Designing a minibinder against a Coptis chinensis cullin domain

The target was a cullin N-terminal domain-containing protein from Coptis chinensis, possibly represented here by a single domain.

Target sequence: MKLEPLKNVGLLCFHDLVYEKVKVSVKDVVICLINREREGELIDRALLKDVSDVFVEMGMGGMYCYENDFEAALLDDTSTYYCIKGNKWIEEDSCELYMLKVEECLRLEKDRVLSYLHSSSEQKVLERVQQQLYVKLQTRQCLENERSQLENEHSRLLFSSLRID

The site was almost entirely helical and largely hydrophobic, with some charged residues among its leucines and valines. The binder, 65 residues long, faced it with two helices.

Starting design: MSESEKIDSKREKYEEFFKEFIEKLLESDPDKLISLLLIARQAYENSDDDDDDDDELFEDLLDKV

All structures and binding outcomes here were computed, and none was measured. Each round applied substitutions to the baseline, meaning the best binder so far.

Round 1 combined Y14→F + I34→L. Y14, in the first helix, lay against target V9, G10 and C13, while I34, in the second, touched target V29, L47 and V51. Predicted binding was improved, and both substitutions entered the baseline. Binder F14 kept the tyrosine's partners, and L34 additionally reached target V26 and V30. Leucine probably fitted this aliphatic patch more fully, though either substitution could have contributed.

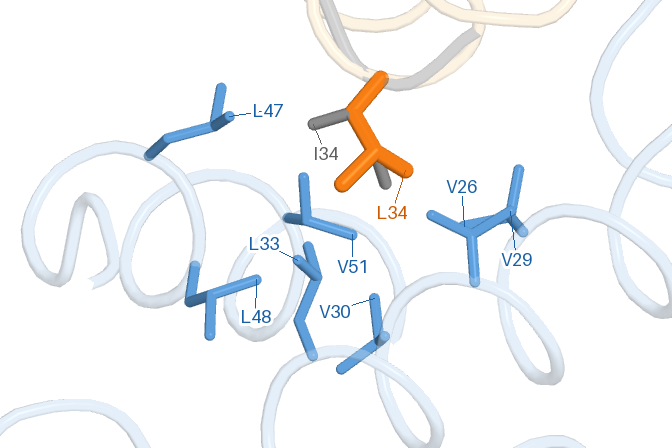
I34→L beside target V26, V29, V30, L47 and V51, with the old side chain gray, the new one orange and target residues blue. Throughout, dashed lines are the polar contacts of just the one model drawn; some don't hold up in repeat predictions, and the text doesn't count them.

Round 2 tried D8→G + F14→L + Y44→P. D8 had no steady partner, and binder F14 covered target V9, G10 and C13. Y44, in the second helix, touched target G10, L11, F14 and M58 and hydrogen-bonded to E57. The variant was a far poorer predicted binder, with no reliable placement. Two aromatic rings were gone, and glycine and proline may also have destabilized the helices.

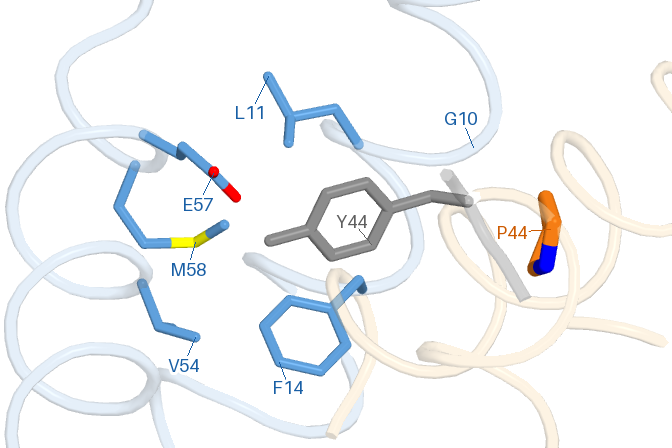
Y44→P overlaid on the earlier pose, near target G10, L11, F14, E57 and M58.

Round 3 made E3→K + F14→L + F18→M. E3 lacked a steady contact, whereas binder F14 and F18 together spanned target V9, G10, C13, F14, L17 and V18. Predicted binding was reduced. K3 found no partner and M18 retained the old ones, but L14 reached only target C13. Leucine was perhaps too small to cover the flat surface that a helical glycine leaves.

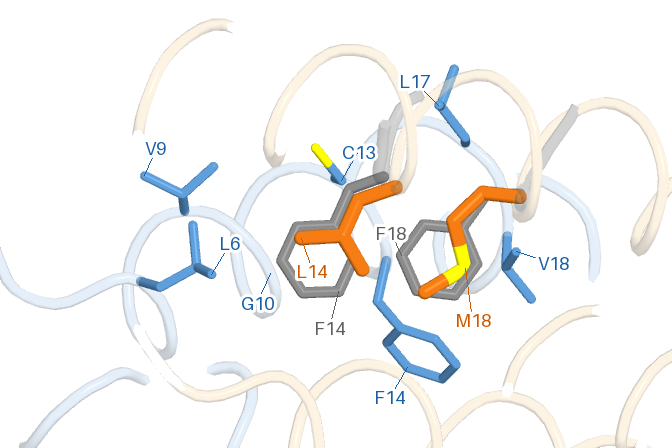
F18→M + F14→L near target V9, G10, C13, F14, L17 and V18.

In round 4, L37→Q + R41→H altered the second helix. L37 had touched target F14 and V26, and R41 had formed salt bridges with target D50 and E57 while resting on V54. Predicted binding fell sharply, and the pose became uncertain. Burying a polar amide among hydrophobic groups was a plausible cost, inseparable here from replacing the arginine.

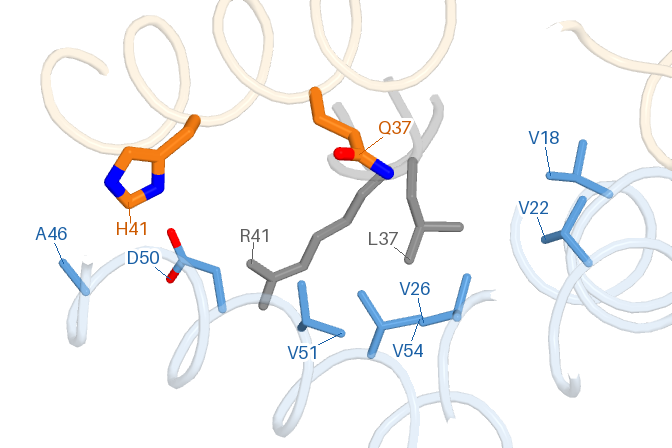
L37→Q + R41→H overlaid on the earlier pose, near target V26, D50, V51 and V54.

Round 5, L34→I + R41→M, replaced the leucine in the patch around target V30 and the arginine paired with target D50 and E57. This was a much poorer predicted binder that could not be placed with confidence. Since the starting design had accommodated isoleucine, suspicion fell mainly on methionine, which offered the acids no polar partner.

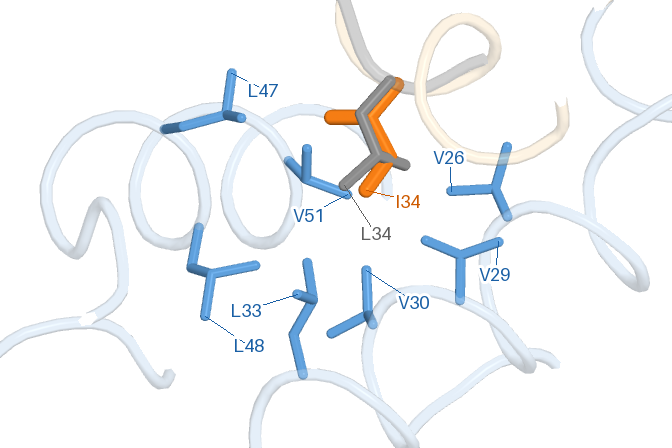
L34→I near target V26, V29, V30, L47 and V51.

Round 6 tested K10→L + F18→I in the first helix. K10 had touched target L6 and V9, and F18 had met target C13, F14, L17 and V18. Predicted binding was greatly reduced. The binder shifted: L10 met target C13, I18 kept only L17, and binder F14 lost its partners. The short, branched isoleucine probably could not stand in for the broad ring.

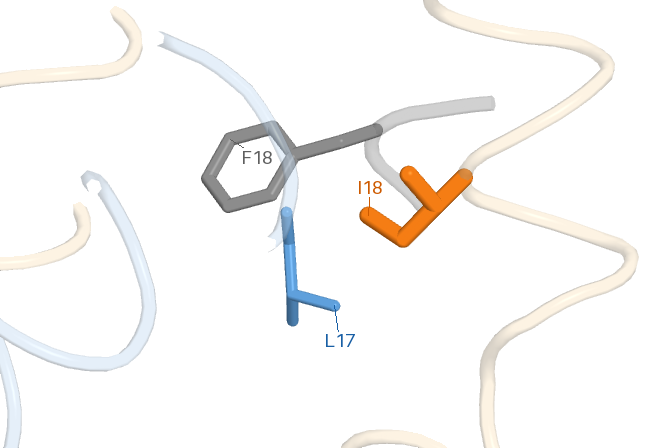
F18→I near target L17, with the old binder overlaid on the new pose.

Round 7 paired R41→H + E45→V, replacing the salt-bridging arginine and a glutamate that sat near the like charge of target E57. The result was a far poorer predicted binder. H41 touched target F14 and V54 and hydrogen-bonded to E57, and V45 met target L11. However, the salt bridges vanished and binder Y44 left target G10. Removing a repulsion apparently could not offset the disturbed packing.

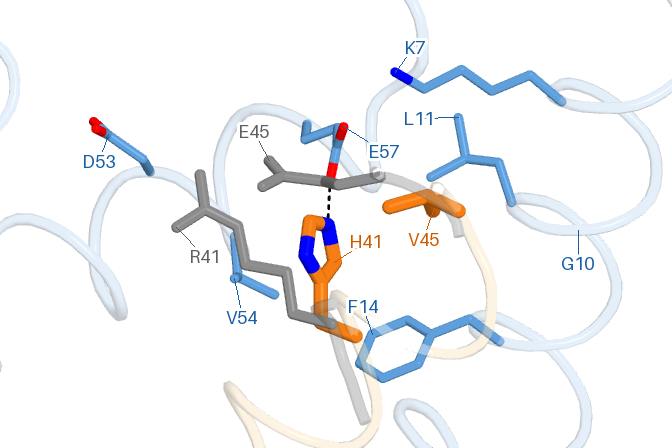
R41→H + E45→V near target L11, F14, V54 and E57.

Round 8 introduced L38→I + D49→N. L38 had touched target L47, D50 and V51, and D49, in the loop after the second helix, target L6. Predicted binding was essentially unchanged, so the baseline stayed. I38 lost target L47, binder L37 gained target V51, and N49 kept the aspartate's contact. Both positions seemed to tolerate a close chemical relative.

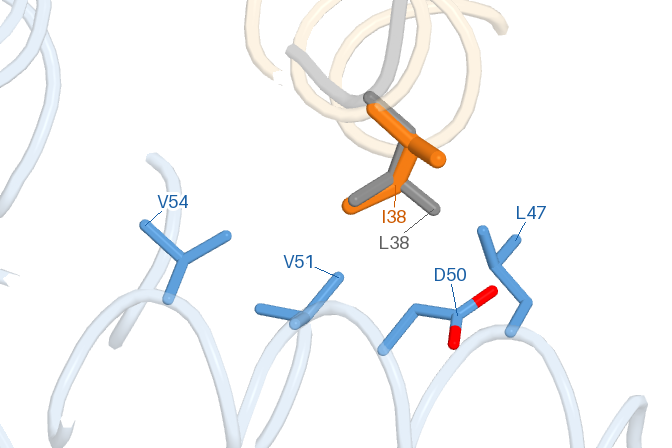
L38→I near target L47, D50, V51 and V54.

Round 9 applied F14→L + F18→L + L37→R, whose original side chains covered the target from V9 to V18 and reached V26. Predicted binding dropped steeply, and no dependable pose emerged. Shrinking both rings while pushing a charge toward target F14 likely dismantled the hydrophobic core of the interface.

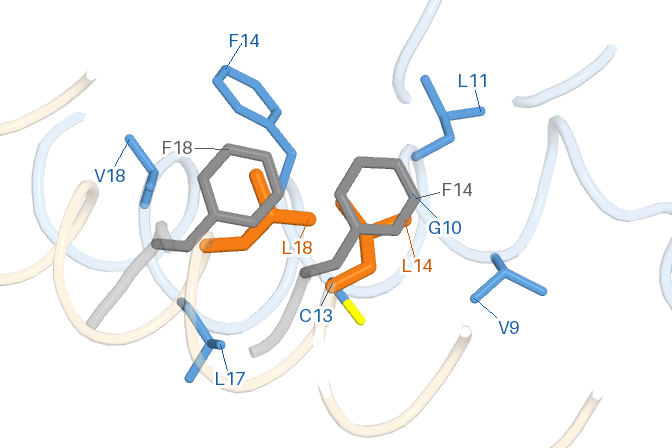
F18→L + F14→L overlaid on the earlier pose, near target V9, G10, C13, F14, L17 and V18.

Round 10 brought L34→Q + A40→G + R41→I to the second helix. L34 had filled the aliphatic patch, A40 had touched target F14, and R41 had engaged the target's acids. The variant was a much poorer predicted binder, its position unresolved. The polarity looked reversed, with an amide facing valines and a hydrocarbon facing carboxylates, and glycine may have loosened the helix.

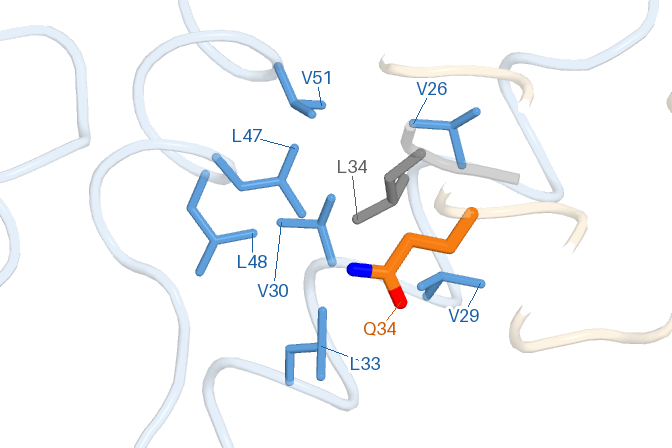
L34→Q near target V26, V29, V30, L47 and V51.

In round 11, E15→M + A40→I replaced residues touching target L17 and F14, respectively. Predicted binding was strongly reduced. M15 still met target L17, and I40 reached target V18 as well as F14, but binder R41 lost target D50 and V54. The bulkier residue at 40 may have crowded the interface and displaced its neighbor.

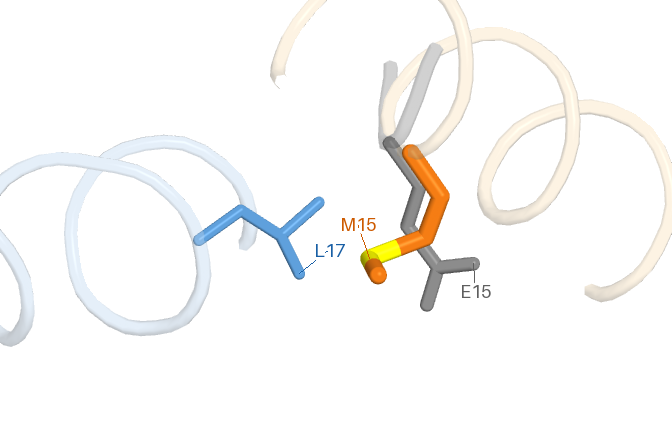
E15→M near target L17, with the old binder overlaid on the new pose.

Round 12 combined R41→Q + S47→V + D48→T. R41 had bridged target D50 and E57, while the loop residues S47 and D48 had no steady partners. This was a better predicted binder, and it became the baseline with all three substitutions. Q41 hydrogen-bonded to target E57, V47 settled against target L6 and K7, and T48 grazed target L3 and L6. Binder E45 gained a backbone hydrogen bond with target K7, and Y44 traded packing against target M58 for E57. The salt bridges were thus dispensable in this setting, possibly because the loop supplied a new anchor.

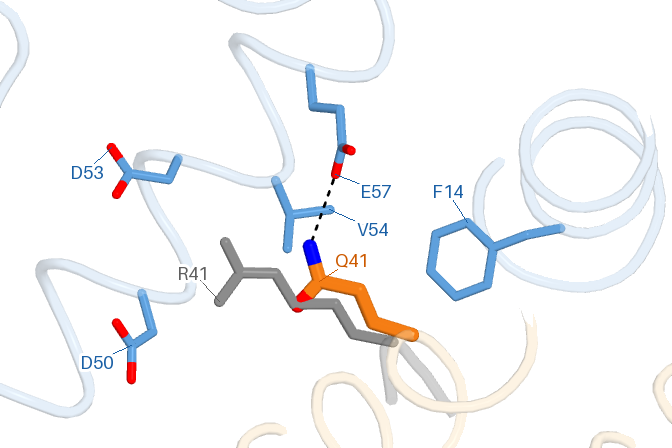
R41→Q near target D50, V54 and E57.

Round 13 made L25→I + L34→T + Y44→F. L25 had only brushed target V22, L34 had occupied the aliphatic patch, and Y44 had met target G10, L11, F14 and E57. Predicted binding was greatly reduced. I25 remained marginal, T34 kept only target L47 and V51, and F44 lost target L11 and E57. The binder's contacts with target K7 also disappeared. An underfilled patch and the missing hydroxyl probably both mattered.

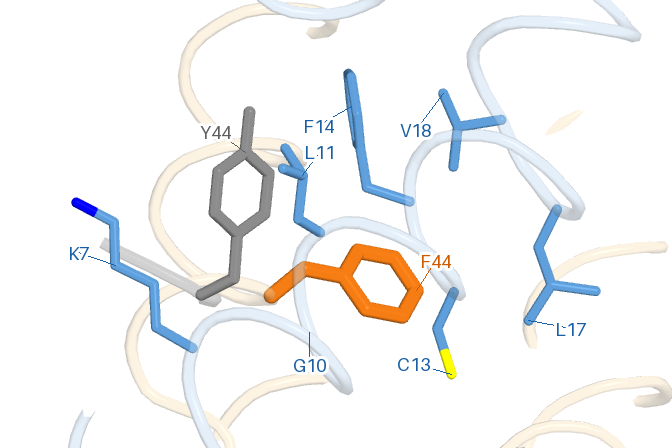
Y44→F near target K7, G10, L11 and F14.

Round 14 tried E15→Q + L26→F + Y44→F. E15 had touched target L17, L26 had skimmed target V22, and Y44 had hydrogen-bonded to target E57. The outcome was a far poorer predicted binder. Q15 had no steady partner, F26 lay against target V22, and F44 left target L11 and E57 for C13 and V18. This suggested that the hydroxyl held the ring in place, though Y44→F was never tested alone.

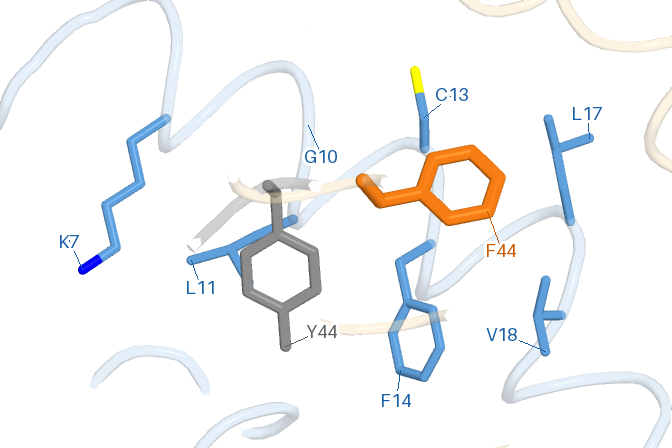
Y44→F near target G10, L11, C13, F14 and V18.

Round 15 tested R11→D + F14→Y + L25→M. R11 had touched target V9, binder F14 target V9, G10 and C13, and L25, faintly, target V22. Predicted binding declined sharply. M25 met target V18 and V22, but D11 and Y14 had no steady contacts, and binder F18 lost target C13 and F14. Tyrosine had made contact in the starting design, so the short, charged aspartate may have helped dislodge this end of the helix.

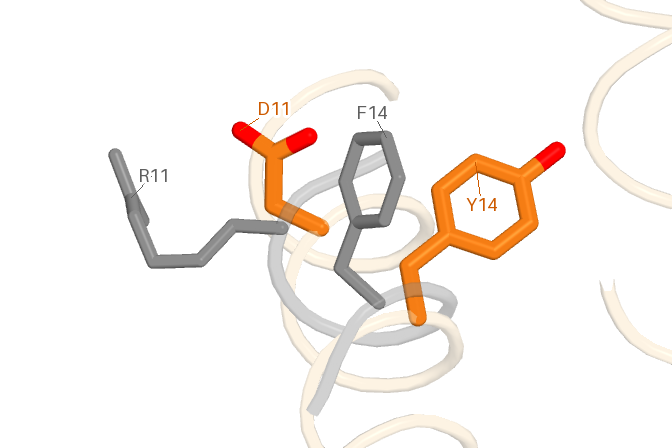
F14→Y + R11→D, with the old binder overlaid on the new pose and no target residue close enough to draw.

Round 16, R11→E + E15→R + L34→E, changed residues touching target V9, target L17 and the aliphatic patch, respectively. The variant was a much poorer predicted binder and had no trustworthy pose. The likeliest cause was the carboxylate at 34, costly to strip of water and bury among valines.

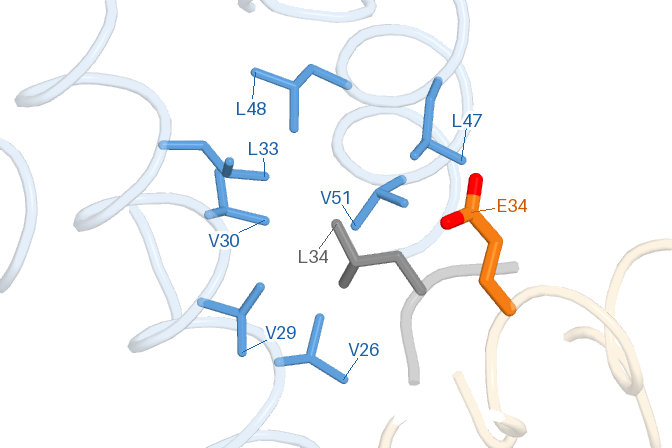
L34→E overlaid on the earlier pose, near target V26, V29, V30, L47 and V51.

Round 17 introduced E15→I + L26→K, where the old residues touched target L17 and, lightly, V22. Predicted binding stayed about level, and neither substitution was kept. I15 maintained the contact with target L17, while K26 had no steady partner. Both positions probably lay at the rim, where water could accommodate a charge.

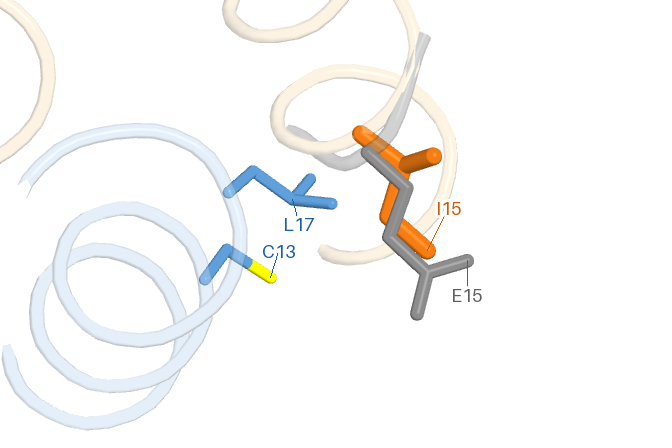
E15→I near target C13 and L17.

Round 18 made E3→D + S35→W. E3 had no steady partner, and S35 had only grazed target L47. Predicted binding was about the same, and the baseline stood. D3 touched target M1, but W35 still only skimmed target L47, so its bulk presumably pointed away from the interface.

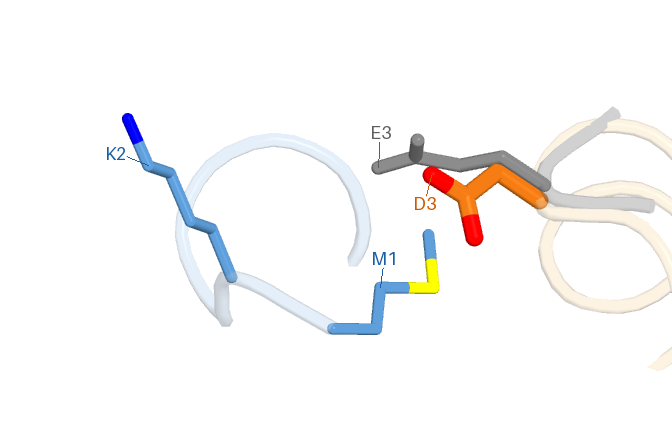
E3→D near target M1 and K2.

The best design overall came from round 12 and carried Y14→F + I34→L + R41→Q + S47→V + D48→T. It was a far better predicted binder than the start, with a confidently modelled interface.

Final design: MSESEKIDSKREKFEEFFKEFIEKLLESDPDKLLSLLLIAQQAYENVTDDDDDDDELFEDLLDKV

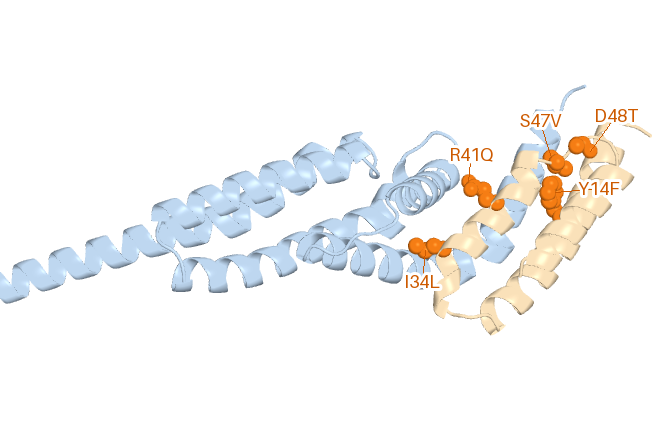
The final complex, with the target pale blue, the binder pale orange and side chains differing from the start as orange spheres.

For this target, the predictions favored a hydrophobic core with a polar edge, although every substitution was judged in combination. On the first helix, they favored phenylalanines at 14 and 18, covering the target from V9 to V18. On the second, they favored leucine at 34 in the patch around target V30, with leucine at 37 and a small alanine at 40 against target F14. Glutamine at 41 and tyrosine at 44 supplied hydrogen bonds to target E57, and valine at 47 extended the interface to target L6 and K7. Binder positions 3, 26 and 35 appeared permissive. The predictions argued against smaller side chains at 14 and 18, polar or charged ones at 34 and 37, bulk at 40, histidine or hydrophobic residues at 41, loss of the hydroxyl at 44, and glycine or proline within the helices.